Side-chain replacements in a minibinder against a VOC domain-containing protein from Bacilli

A leucine set among glutamates is the most distinctive residue of the site considered here, on a VOC domain-containing protein from Bacilli. The binder is a helical minibinder of 63 residues. All structures are predictions, and each outcome is computed from the modelled interface rather than measured.

Target sequence: MLHHVEIYVSDLETSRAFYDFLLTKLGYSLYQEWDKGLSYKKAEQYLVFVQTPEDFLEAGYHRCRTGLNHLAFHAGTPDEIDQWRKEFLSRRVKLLYDDRYPHAGGPDHYALYLEDPDGIKIELVGEGV

Starting binder sequence: QSPEYSADMREFLKTPKGQRRMARLERIANNGFGNTEEAFKRQLARMMRAFARWRKEKRAAQQ

The two are predicted to dock like this:
């Protein structure tokens, strides 16, 4: 069980807007906030987002370089995943593998894949009925 | 802006560093969350500072 994960982001306010929408609907609450970062907590686990310092912005992020490829969340039932998809499409969020929705991850896997503002892959997993 | 400044900007934008910064600007501009105009301005300012540093280094290397 993870205690927390800390992720550096290229523009904190853009990522704040994205993750505030996503994480609060997933049952997270704002936990900490300071001038360079913020966190969201659900149960005993939390996610921290920190403004990448200017000197380190040059490299950028790419999910296929060594490091974080994606984050996956329990995101409700398959019907709720369909509603997530509609909402993200209305907001012009880049969906990944949408030609194979909802089974891009396999025939027994119901999921939506999208990008955060930095191109980090976000996976929303549907479970149950 | 001088012809040399514009030529340097075109050269910078062709480097891997410049291309990654342009890609970031595009992602920010097309994001459906938050104030995208302000986010674009912040990232543009950051890119212009990176360009200034790159240009200073380029000119020092020509000495």
């Amino acid at each position: 069980m993870l205690h927390h994960v800390e992720i550096y982001v290229s523009d904190l306010e853009t990522s704040r807007a994205f993750y505030d929408f996503l994480l609060t609907k997933l049952g997270y609450s704002l936990y900490q906030e300071w001038d360079k970062g913020l966190s969201y907590k659900k149960a005993e686990q939390y996610l921290v987002f920190v403004q990448t310092p200017e000197d380190f912005l040059e490299a950028g992020y790419h999910r296929c370089r060594t490091g974080l490829n994606h984050l996956a969340f329990h995101a409700g039932t398959p019907d709720e995943i369909d509603q997530w998809r509609k909402e993200f499409l209305s907001r012009r969020v880049k969906l990944l593998y949408d030609d194979r929705y909802p089974h891009a991850g396999g025939p027994d896997h119901y999921a939506l894949y999208l990008e955060d503002p930095d191109g980090i892959k976000i996976e929303l997993v549907g479970e149950g009925v | 802006q001088s012809p040399e400044y514009s030529a340097d900007m075109r050269e910078f934008l062709k480097t891997p560093k410049g291309q990654r910064r342009m890609a970031r600007l595009e992602r920010i501009a097309n994001n459906g969350f938050g104030n995208t105009e302000e986010a674009f301005k912040r990232q543009l300012a950051r890119m212009m500072r990176a360009f200034a540093r790159w240009r200073k280094e380029k000119r020092a290397a020509q000495q």

Each variant is made from, and compared with, the parent, meaning the best design up to that point. Replacements are always in the binder, and target residues are identified as such.

(1) The first variant combines p.Phe33Gly and p.Arg49Phe. Phe33, in the loop between helices 2 and 3, rests against target Ala17, Phe18, Phe21, Phe88, Arg91 and Val93, while Arg49 in helix 3 forms a salt bridge with target Glu54. The variant scores below the parent, and the model cannot place it reliably. Losing either the ring from a largely hydrophobic patch or the charge pair could account for this.

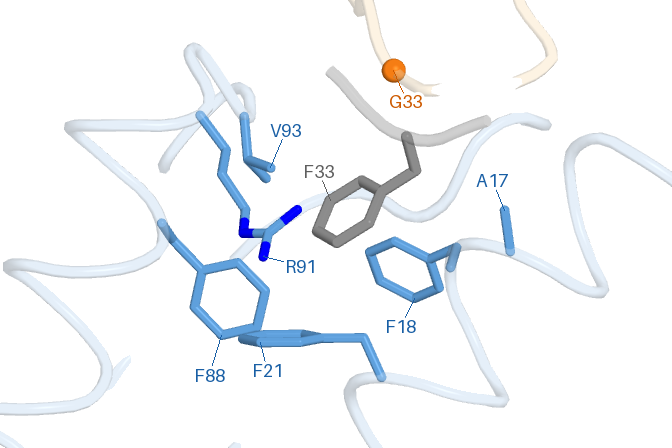
The p.Phe33Gly replacement laid onto the parent's pose, with the old side chain in gray, the new residue in orange, and target Ala17, Phe18, Phe21, Phe88, Arg91 and Val93 in blue. In every panel, a dashed line is a polar contact in that particular model; the text follows the consensus of the predictions, so the two can differ.

(2) The single replacement p.Phe33Tyr adds a hydroxyl to the ring that lies against target Phe18, Phe21 and their neighbours. Binding is predicted to be weaker, and no dependable pose emerges. The patch probably has little room for the hydroxyl, or no partner to offset the cost of burying it.

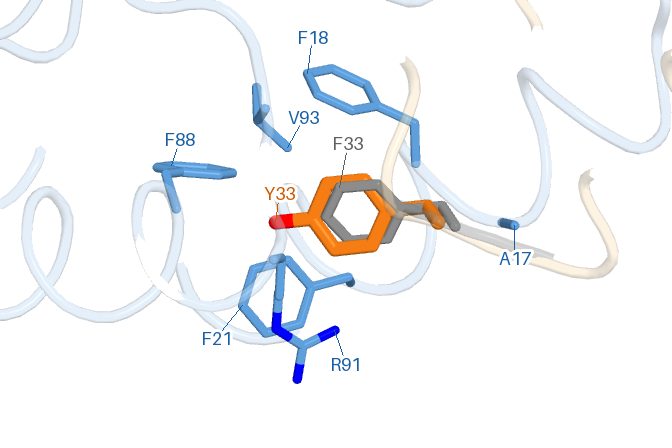
The p.Phe33Tyr replacement beside target Phe18, Phe21, Phe88 and Val93.

(3) Here p.Glu4Gln accompanies p.Arg20Tyr. Glu4 in helix 1 has no persistent target contact, whereas Arg20 in helix 2 hydrogen-bonds to the backbone of target Glu58 and Ala59. The predicted effect is negative, and the binder's position becomes uncertain. Tyrosine cannot reproduce arginine's array of hydrogen-bond donors, making position 20 the likelier cause, although the replacements are not tested separately.

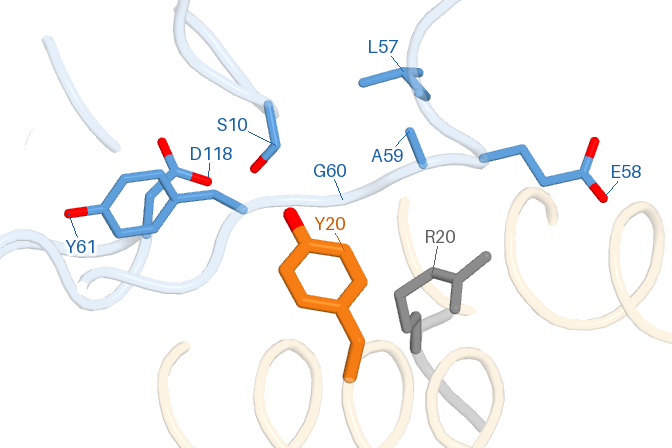
The p.Arg20Tyr replacement near target Leu57, Glu58, Ala59 and Gly60.

(4) Two arginines change in p.Arg20Ala and p.Arg46Lys. Arg20 holds the backbone of target Glu58 and Ala59; Arg46 in helix 3 bonds to the backbone of target Ser10, pairs with target Asp11 and leans on target Leu57. By the model, this variant is less likely to bind. Its contacts cannot be assigned, but alanine has no side-chain donors and lysine has less reach than arginine, so either might contribute.

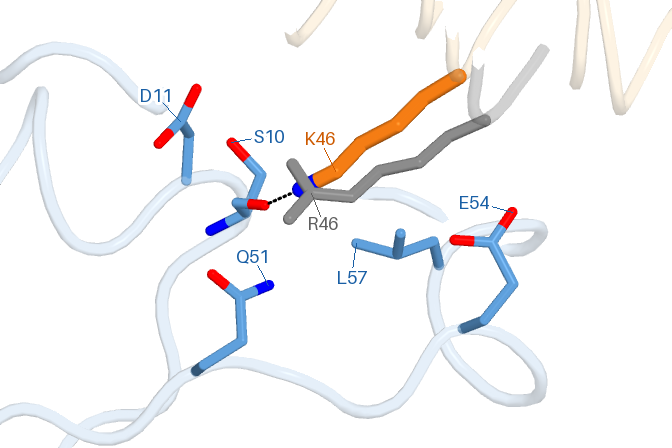
The p.Arg46Lys replacement with target Ser10, Asp11, Glu54 and Leu57.

(5) The replacement p.Gln43Lys alters a helix 3 residue that hydrogen-bonds to the backbone of target Ser10. The variant is expected to be a weaker binder and lacks a well-defined pose. A compact, neutral amide may suit this spot better than a long, positive side chain, particularly with the binder's Arg42 and Arg46 close by.

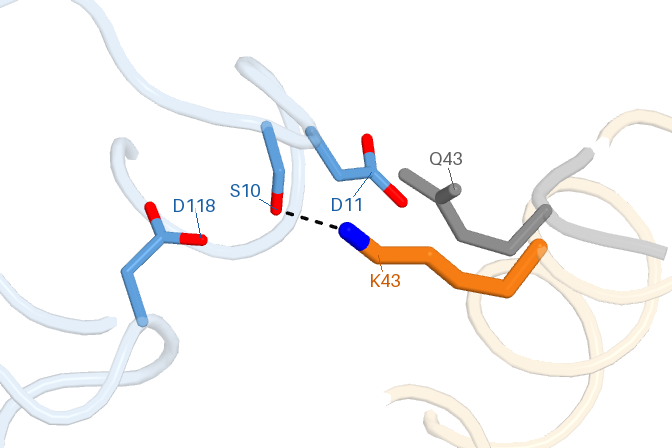
The p.Gln43Lys replacement near target Ser10, Asp11 and Asp118.

(6) This variant carries p.Arg20Pro and p.Phe33Leu, affecting the backbone bonds to target Glu58 and Ala59 and the ring in the target's hydrophobic patch. It scores below the parent, with no trustworthy model of the complex. Proline may distort helix 2, and leucine may cover the patch less fully; their effects cannot be separated.

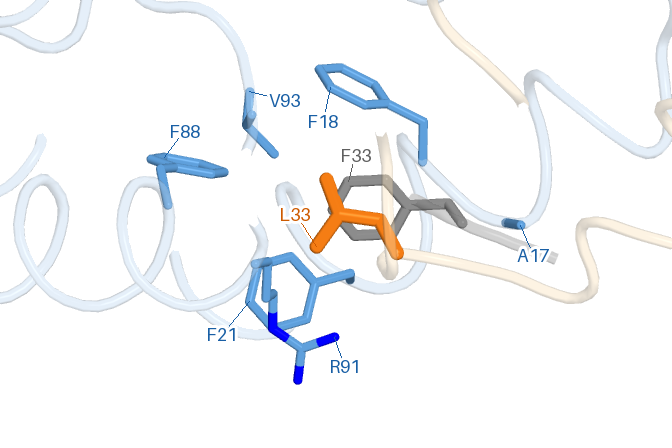
The p.Phe33Leu replacement against target Ala17, Phe18, Phe21 and Phe88.

(7) In the loop, p.Asn31Ser shortens a side chain that sits against target Thr14. The variant is predicted to bind much more tightly and becomes the parent. Ser31 only grazes target Thr14 and Val93, and the binder's Gln43 loses its bond to the backbone of target Ser10. These contacts do not explain the gain, though a smaller residue might let the loop settle with less strain.

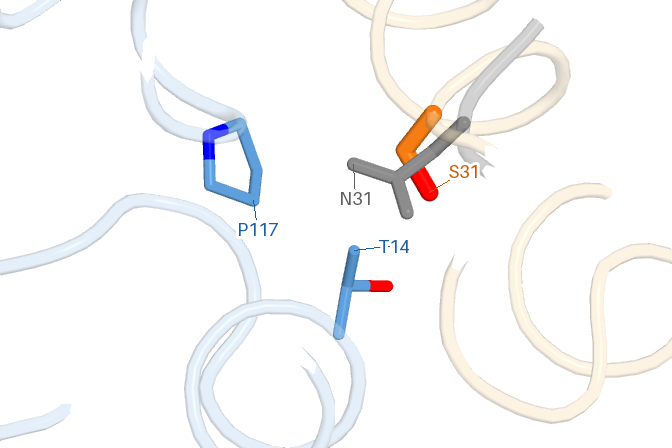
The p.Asn31Ser replacement with target Thr14 and Pro117.

(8) The replacement p.Arg53Leu falls in helix 3. Arg53 pairs with target Glu54 in the starting design but has no lasting target contact in the present parent. The predicted effect is negative. Leu53 also stays clear of the target, while the binder's Arg21 gains a salt bridge to target Glu54 and Arg49 loses its packing there. Reduced positive charge near an acidic surface is one possible reason.

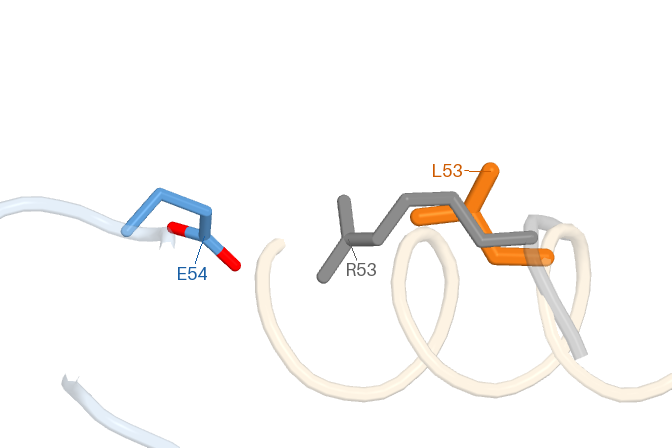
The p.Arg53Leu replacement and target Glu54.

(9) Three replacements come together: p.Arg21Trp, p.Arg24Leu and p.Glu57Lys. In helix 2, Arg21 brushes target Glu54, Leu57 and Glu58, and Arg24 lies against target Ser10 and Leu57, bonding to the latter's backbone. The binder's Glu57 has no regular target contact. The variant scores above the parent, and all three are carried forward. Trp21 covers target Leu57 and Glu58, Leu24 still meets target Leu57, and Lys57 stays out of contact; the binder's Arg53 gains a salt bridge to target Asp55. The broad indole plausibly improves packing, but the charge reversal could also help against this acidic site.

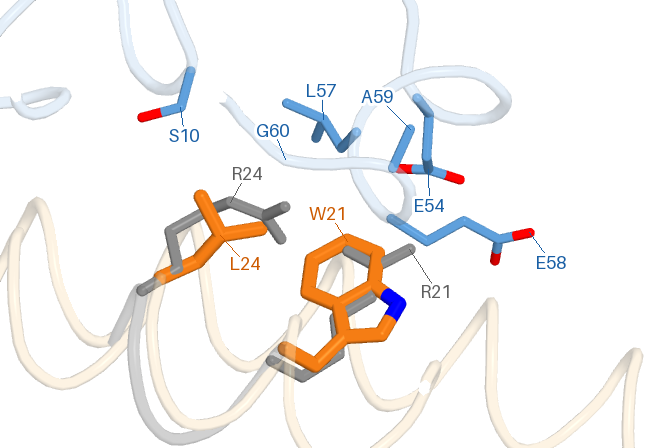
The p.Arg24Leu and p.Arg21Trp replacements with target Ser10, Glu54, Leu57 and Glu58.

(10) This variant joins p.Leu24Tyr, p.Ile28Leu and p.Arg42Gln. Leu24 contacts target Leu57, Ile28 rests on target Asp11 and Thr14, and Arg42 pairs with target Asp11 while touching target Glu13. The model finds it far less likely to bind and gives no reliable placement. Added bulk at 24, altered branching at 28 and lost charge at 42 are all candidate causes.

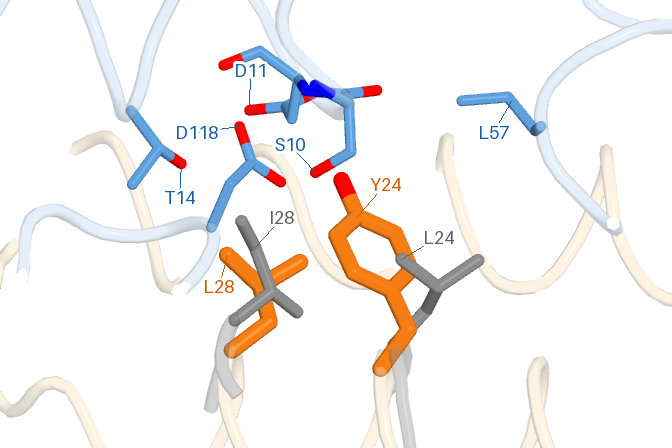
The p.Leu24Tyr and p.Ile28Leu replacements laid onto the parent's pose, near target Ser10, Asp11, Thr14 and Leu57.

(11) Helix 3 receives p.Arg46Met and p.Arg49Ala. Arg46 makes polar contacts with target Ser10 and Asp11 and lies along target Glu54 and Leu57; Arg49 pairs with target Glu54. Predicted binding is much weaker. Met46 keeps the packing without the polar contacts, Ala49 scarcely reaches target Glu54, and the binder's Arg53 loses its bridge to target Asp55. Removing both positive charges from an acidic face may be the cost, but neither replacement is isolated.

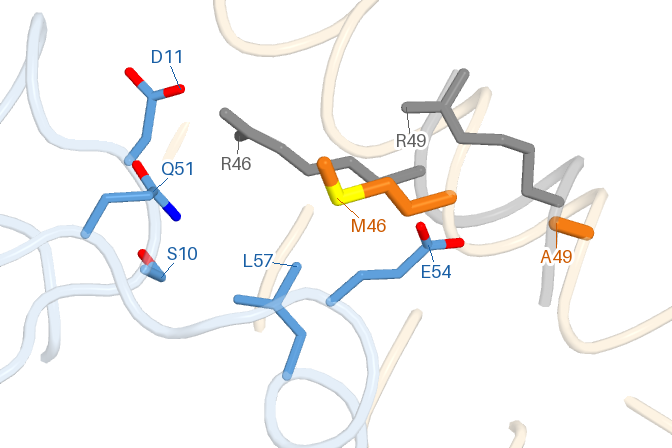
The p.Arg46Met and p.Arg49Ala replacements facing target Ser10, Asp11, Glu54 and Leu57.

(12) Helix 2 receives p.Lys17Tyr and p.Trp21Asn. Lys17 forms a salt bridge with target Glu58, and Trp21 lies over target Leu57 and Glu58. The variant scores far below the parent. Tyr17 touches target Glu58 without a charge pair, Asn21 has no stable target contact, and the binder's Ile28 leaves target Thr14. The combined loss of charge and aromatic cover probably loosens this helix's hold.

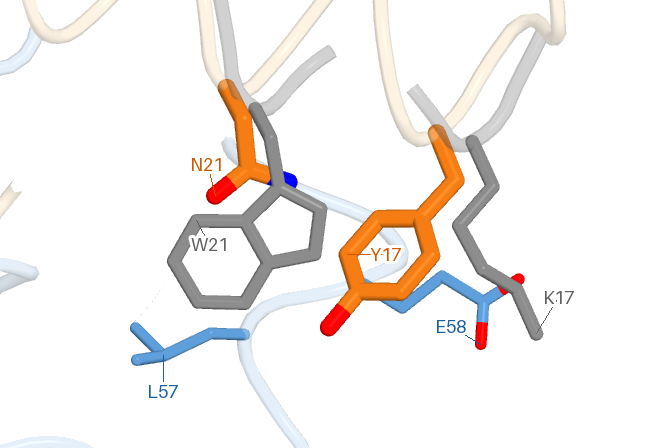
The p.Lys17Tyr and p.Trp21Asn replacements beside target Leu57 and Glu58.

(13) The replacements are p.Phe33Leu, p.Ala39Lys and p.Gln43His. Phe33 occupies the target's hydrophobic patch, Ala39 lightly touches target Asp11 and Thr14, and Gln43 hydrogen-bonds to target Ser10. A much weaker binder is expected, and its pose is unresolved. This agrees with the sensitivity of positions 33 and 43 in variants 2 and 5, though crowding by Lys39 could add to it.

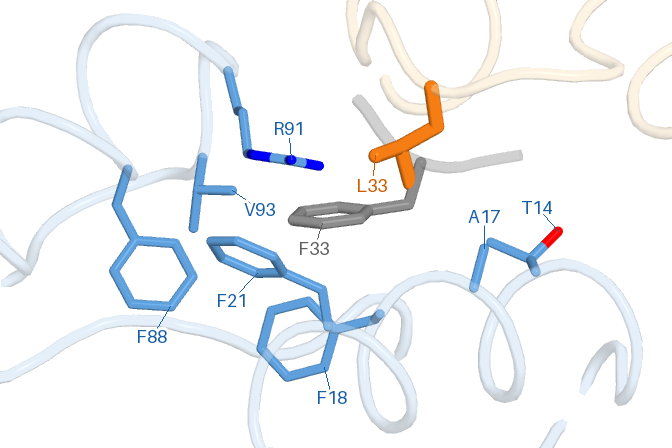
The p.Phe33Leu replacement with target Thr14, Phe18, Phe21 and Val93.

(14) With p.Leu24Arg, the leucine touching target Leu57 reverts to the starting residue. Predicted binding is essentially unchanged, and the parent is retained. Arg24 meets target Ser10 and Leu57 and regains its bond to the latter's backbone, while the binder's Arg53 loses its bridge to target Asp55. Gains and losses appear to balance, suggesting that Leu24 contributes little to the improvement in variant 9.

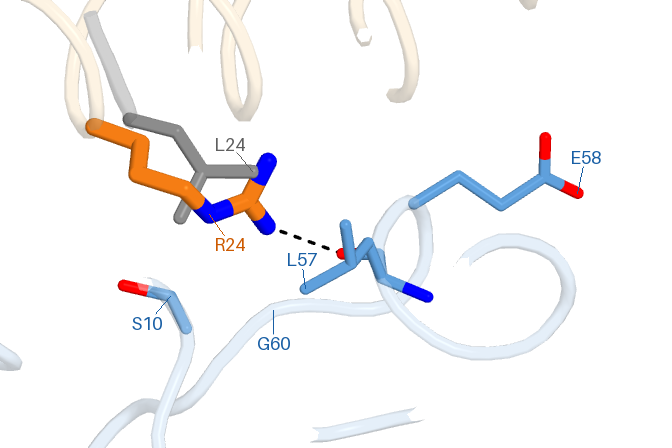
The p.Leu24Arg replacement near target Ser10, Leu57, Glu58 and Gly60.

(15) Now p.Leu24Arg is paired with p.Arg46Tyr. Leu24 touches target Leu57, and Arg46 engages target Ser10, Asp11, Glu54 and Leu57. This variant is predicted to bind more tightly and becomes the parent. Arg24 bonds to the backbone of target Leu57, and Tyr46 lies against target Glu54 and Leu57, giving up the polar contacts with target Ser10 and Asp11. The binder's Gln43 regains its bond to the backbone of that serine. Since p.Leu24Arg alone is neutral, tyrosine probably supplies the gain in this background, perhaps because a flat ring fits the leucine and the glutamate's aliphatic stem.

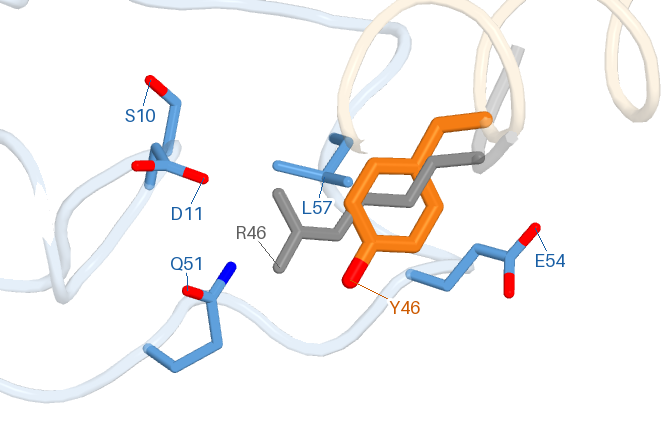
The p.Arg46Tyr replacement with target Ser10, Asp11, Glu54 and Leu57.

(16) The replacement p.Gln43Arg changes the amide that bonds to the backbone of target Ser10. Its predicted effect is strongly negative. Arg43 keeps that bond and adds further contact with the serine, but the binder's Arg20 loses its bonds to the backbone of target Glu58 and Ala59, and Arg24 no longer rests on target Leu57. The longer, charged side chain may shift the binder, gaining contact locally at the expense of helix 2.

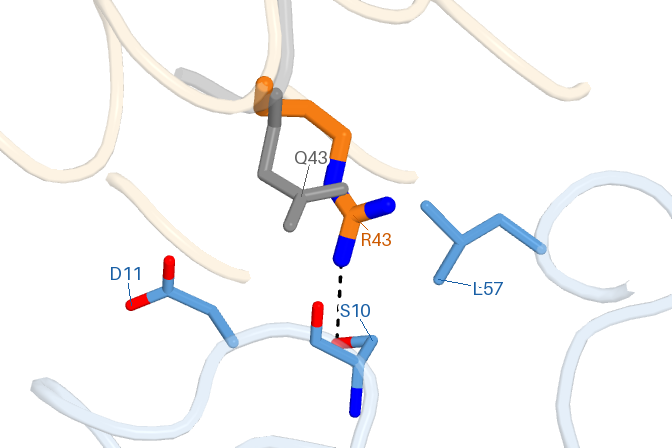
The p.Gln43Arg replacement beside target Ser10, Asp11 and Leu57.

(17) This variant combines p.Arg24His, p.Phe33Asp and p.Gln43Tyr. Arg24 and Gln43 bond to the backbone of target Leu57 and Ser10, respectively, and Phe33 sits in the hydrophobic patch. By the model, binding is far less likely, and no convincing complex forms. A carboxylate among nonpolar residues should be costly, although the other two replacements may share responsibility.

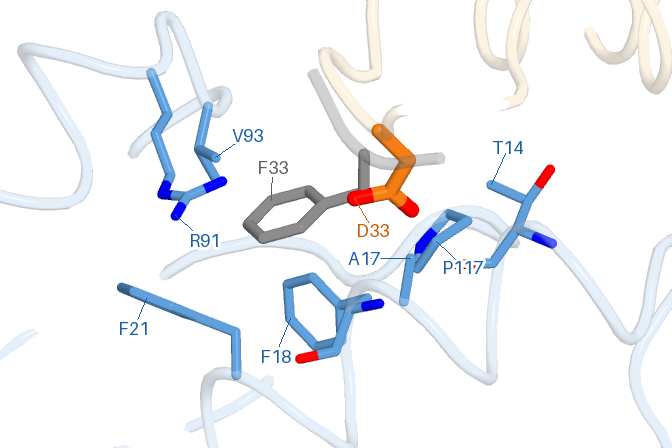
The p.Phe33Asp replacement laid onto the parent's pose, with target Ala17, Phe18, Phe21 and Val93.

(18) The replacements p.Arg20His and p.Arg49Lys affect, respectively, the backbone bonds to target Glu58 and Ala59 and the salt bridge to target Glu54. The variant scores far below the parent. His20 bonds to target Arg65 instead, whereas Lys49 preserves both packing and charge pairing. The lost backbone bonds are therefore the likelier explanation, though this pair alone cannot establish it.

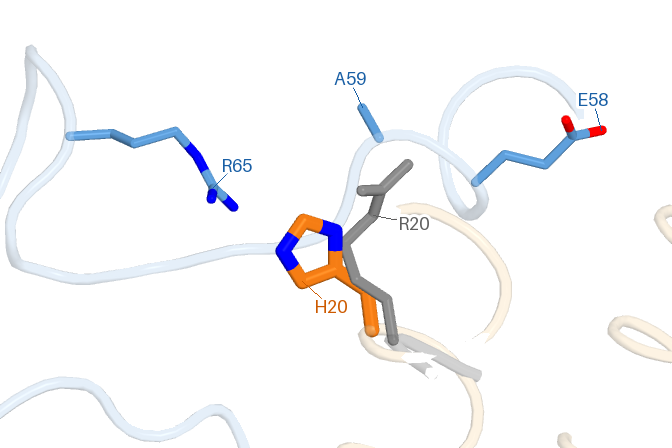
The p.Arg20His replacement near target Glu58, Ala59 and Arg65.

The best design overall is variant 15, which differs from the start by p.Arg21Trp, p.Asn31Ser, p.Arg46Tyr and p.Glu57Lys. It is predicted to bind much more tightly than the starting design, and its interface is modelled with confidence.

Final binder sequence: QSPEYSADMREFLKTPKGQRWMARLERIANSGFGNTEEAFKRQLAYMMRAFARWRKKKRAAQQ

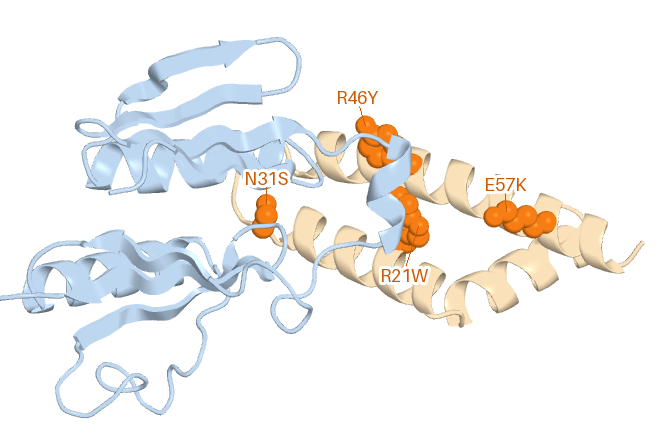
The whole final complex, with the target in pale blue, the binder in pale orange and the side chains that differ from the start as orange spheres.

Against this target, the predictions favor a binder whose loop places Phe33 on the hydrophobic patch around target Ala17, Phe18, Phe21 and Val93. Even tyrosine scores lower there. Nearby, they favor the small Ser31, the only single replacement to give a large gain. Around target Leu57 they favor aromatic cover from Tyr46 and probably Trp21, although the tryptophan is never tested alone. Position 24 accepts arginine or leucine about equally.

The favored polar contacts include hydrogen bonds to the target backbone, from Arg20 to target Glu58 and Ala59 and from the neutral Gln43 to target Ser10. Positive side chains meet the surrounding acids: the binder's Lys17, Arg27, Arg42 and Arg49 pair with target Glu58, Glu115, Asp11 and Glu54, respectively. Their individual contributions, like that of Arg20, are not isolated.

The predictions disfavor lysine or arginine at 43, leucine in place of Arg53, and every tested variant that replaces Phe33 or Arg20. Removing positive charge opposite the target's acids is generally unfavorable in the model, with the exception of position 46, where an aromatic ring is preferred to the salt-bridging arginine.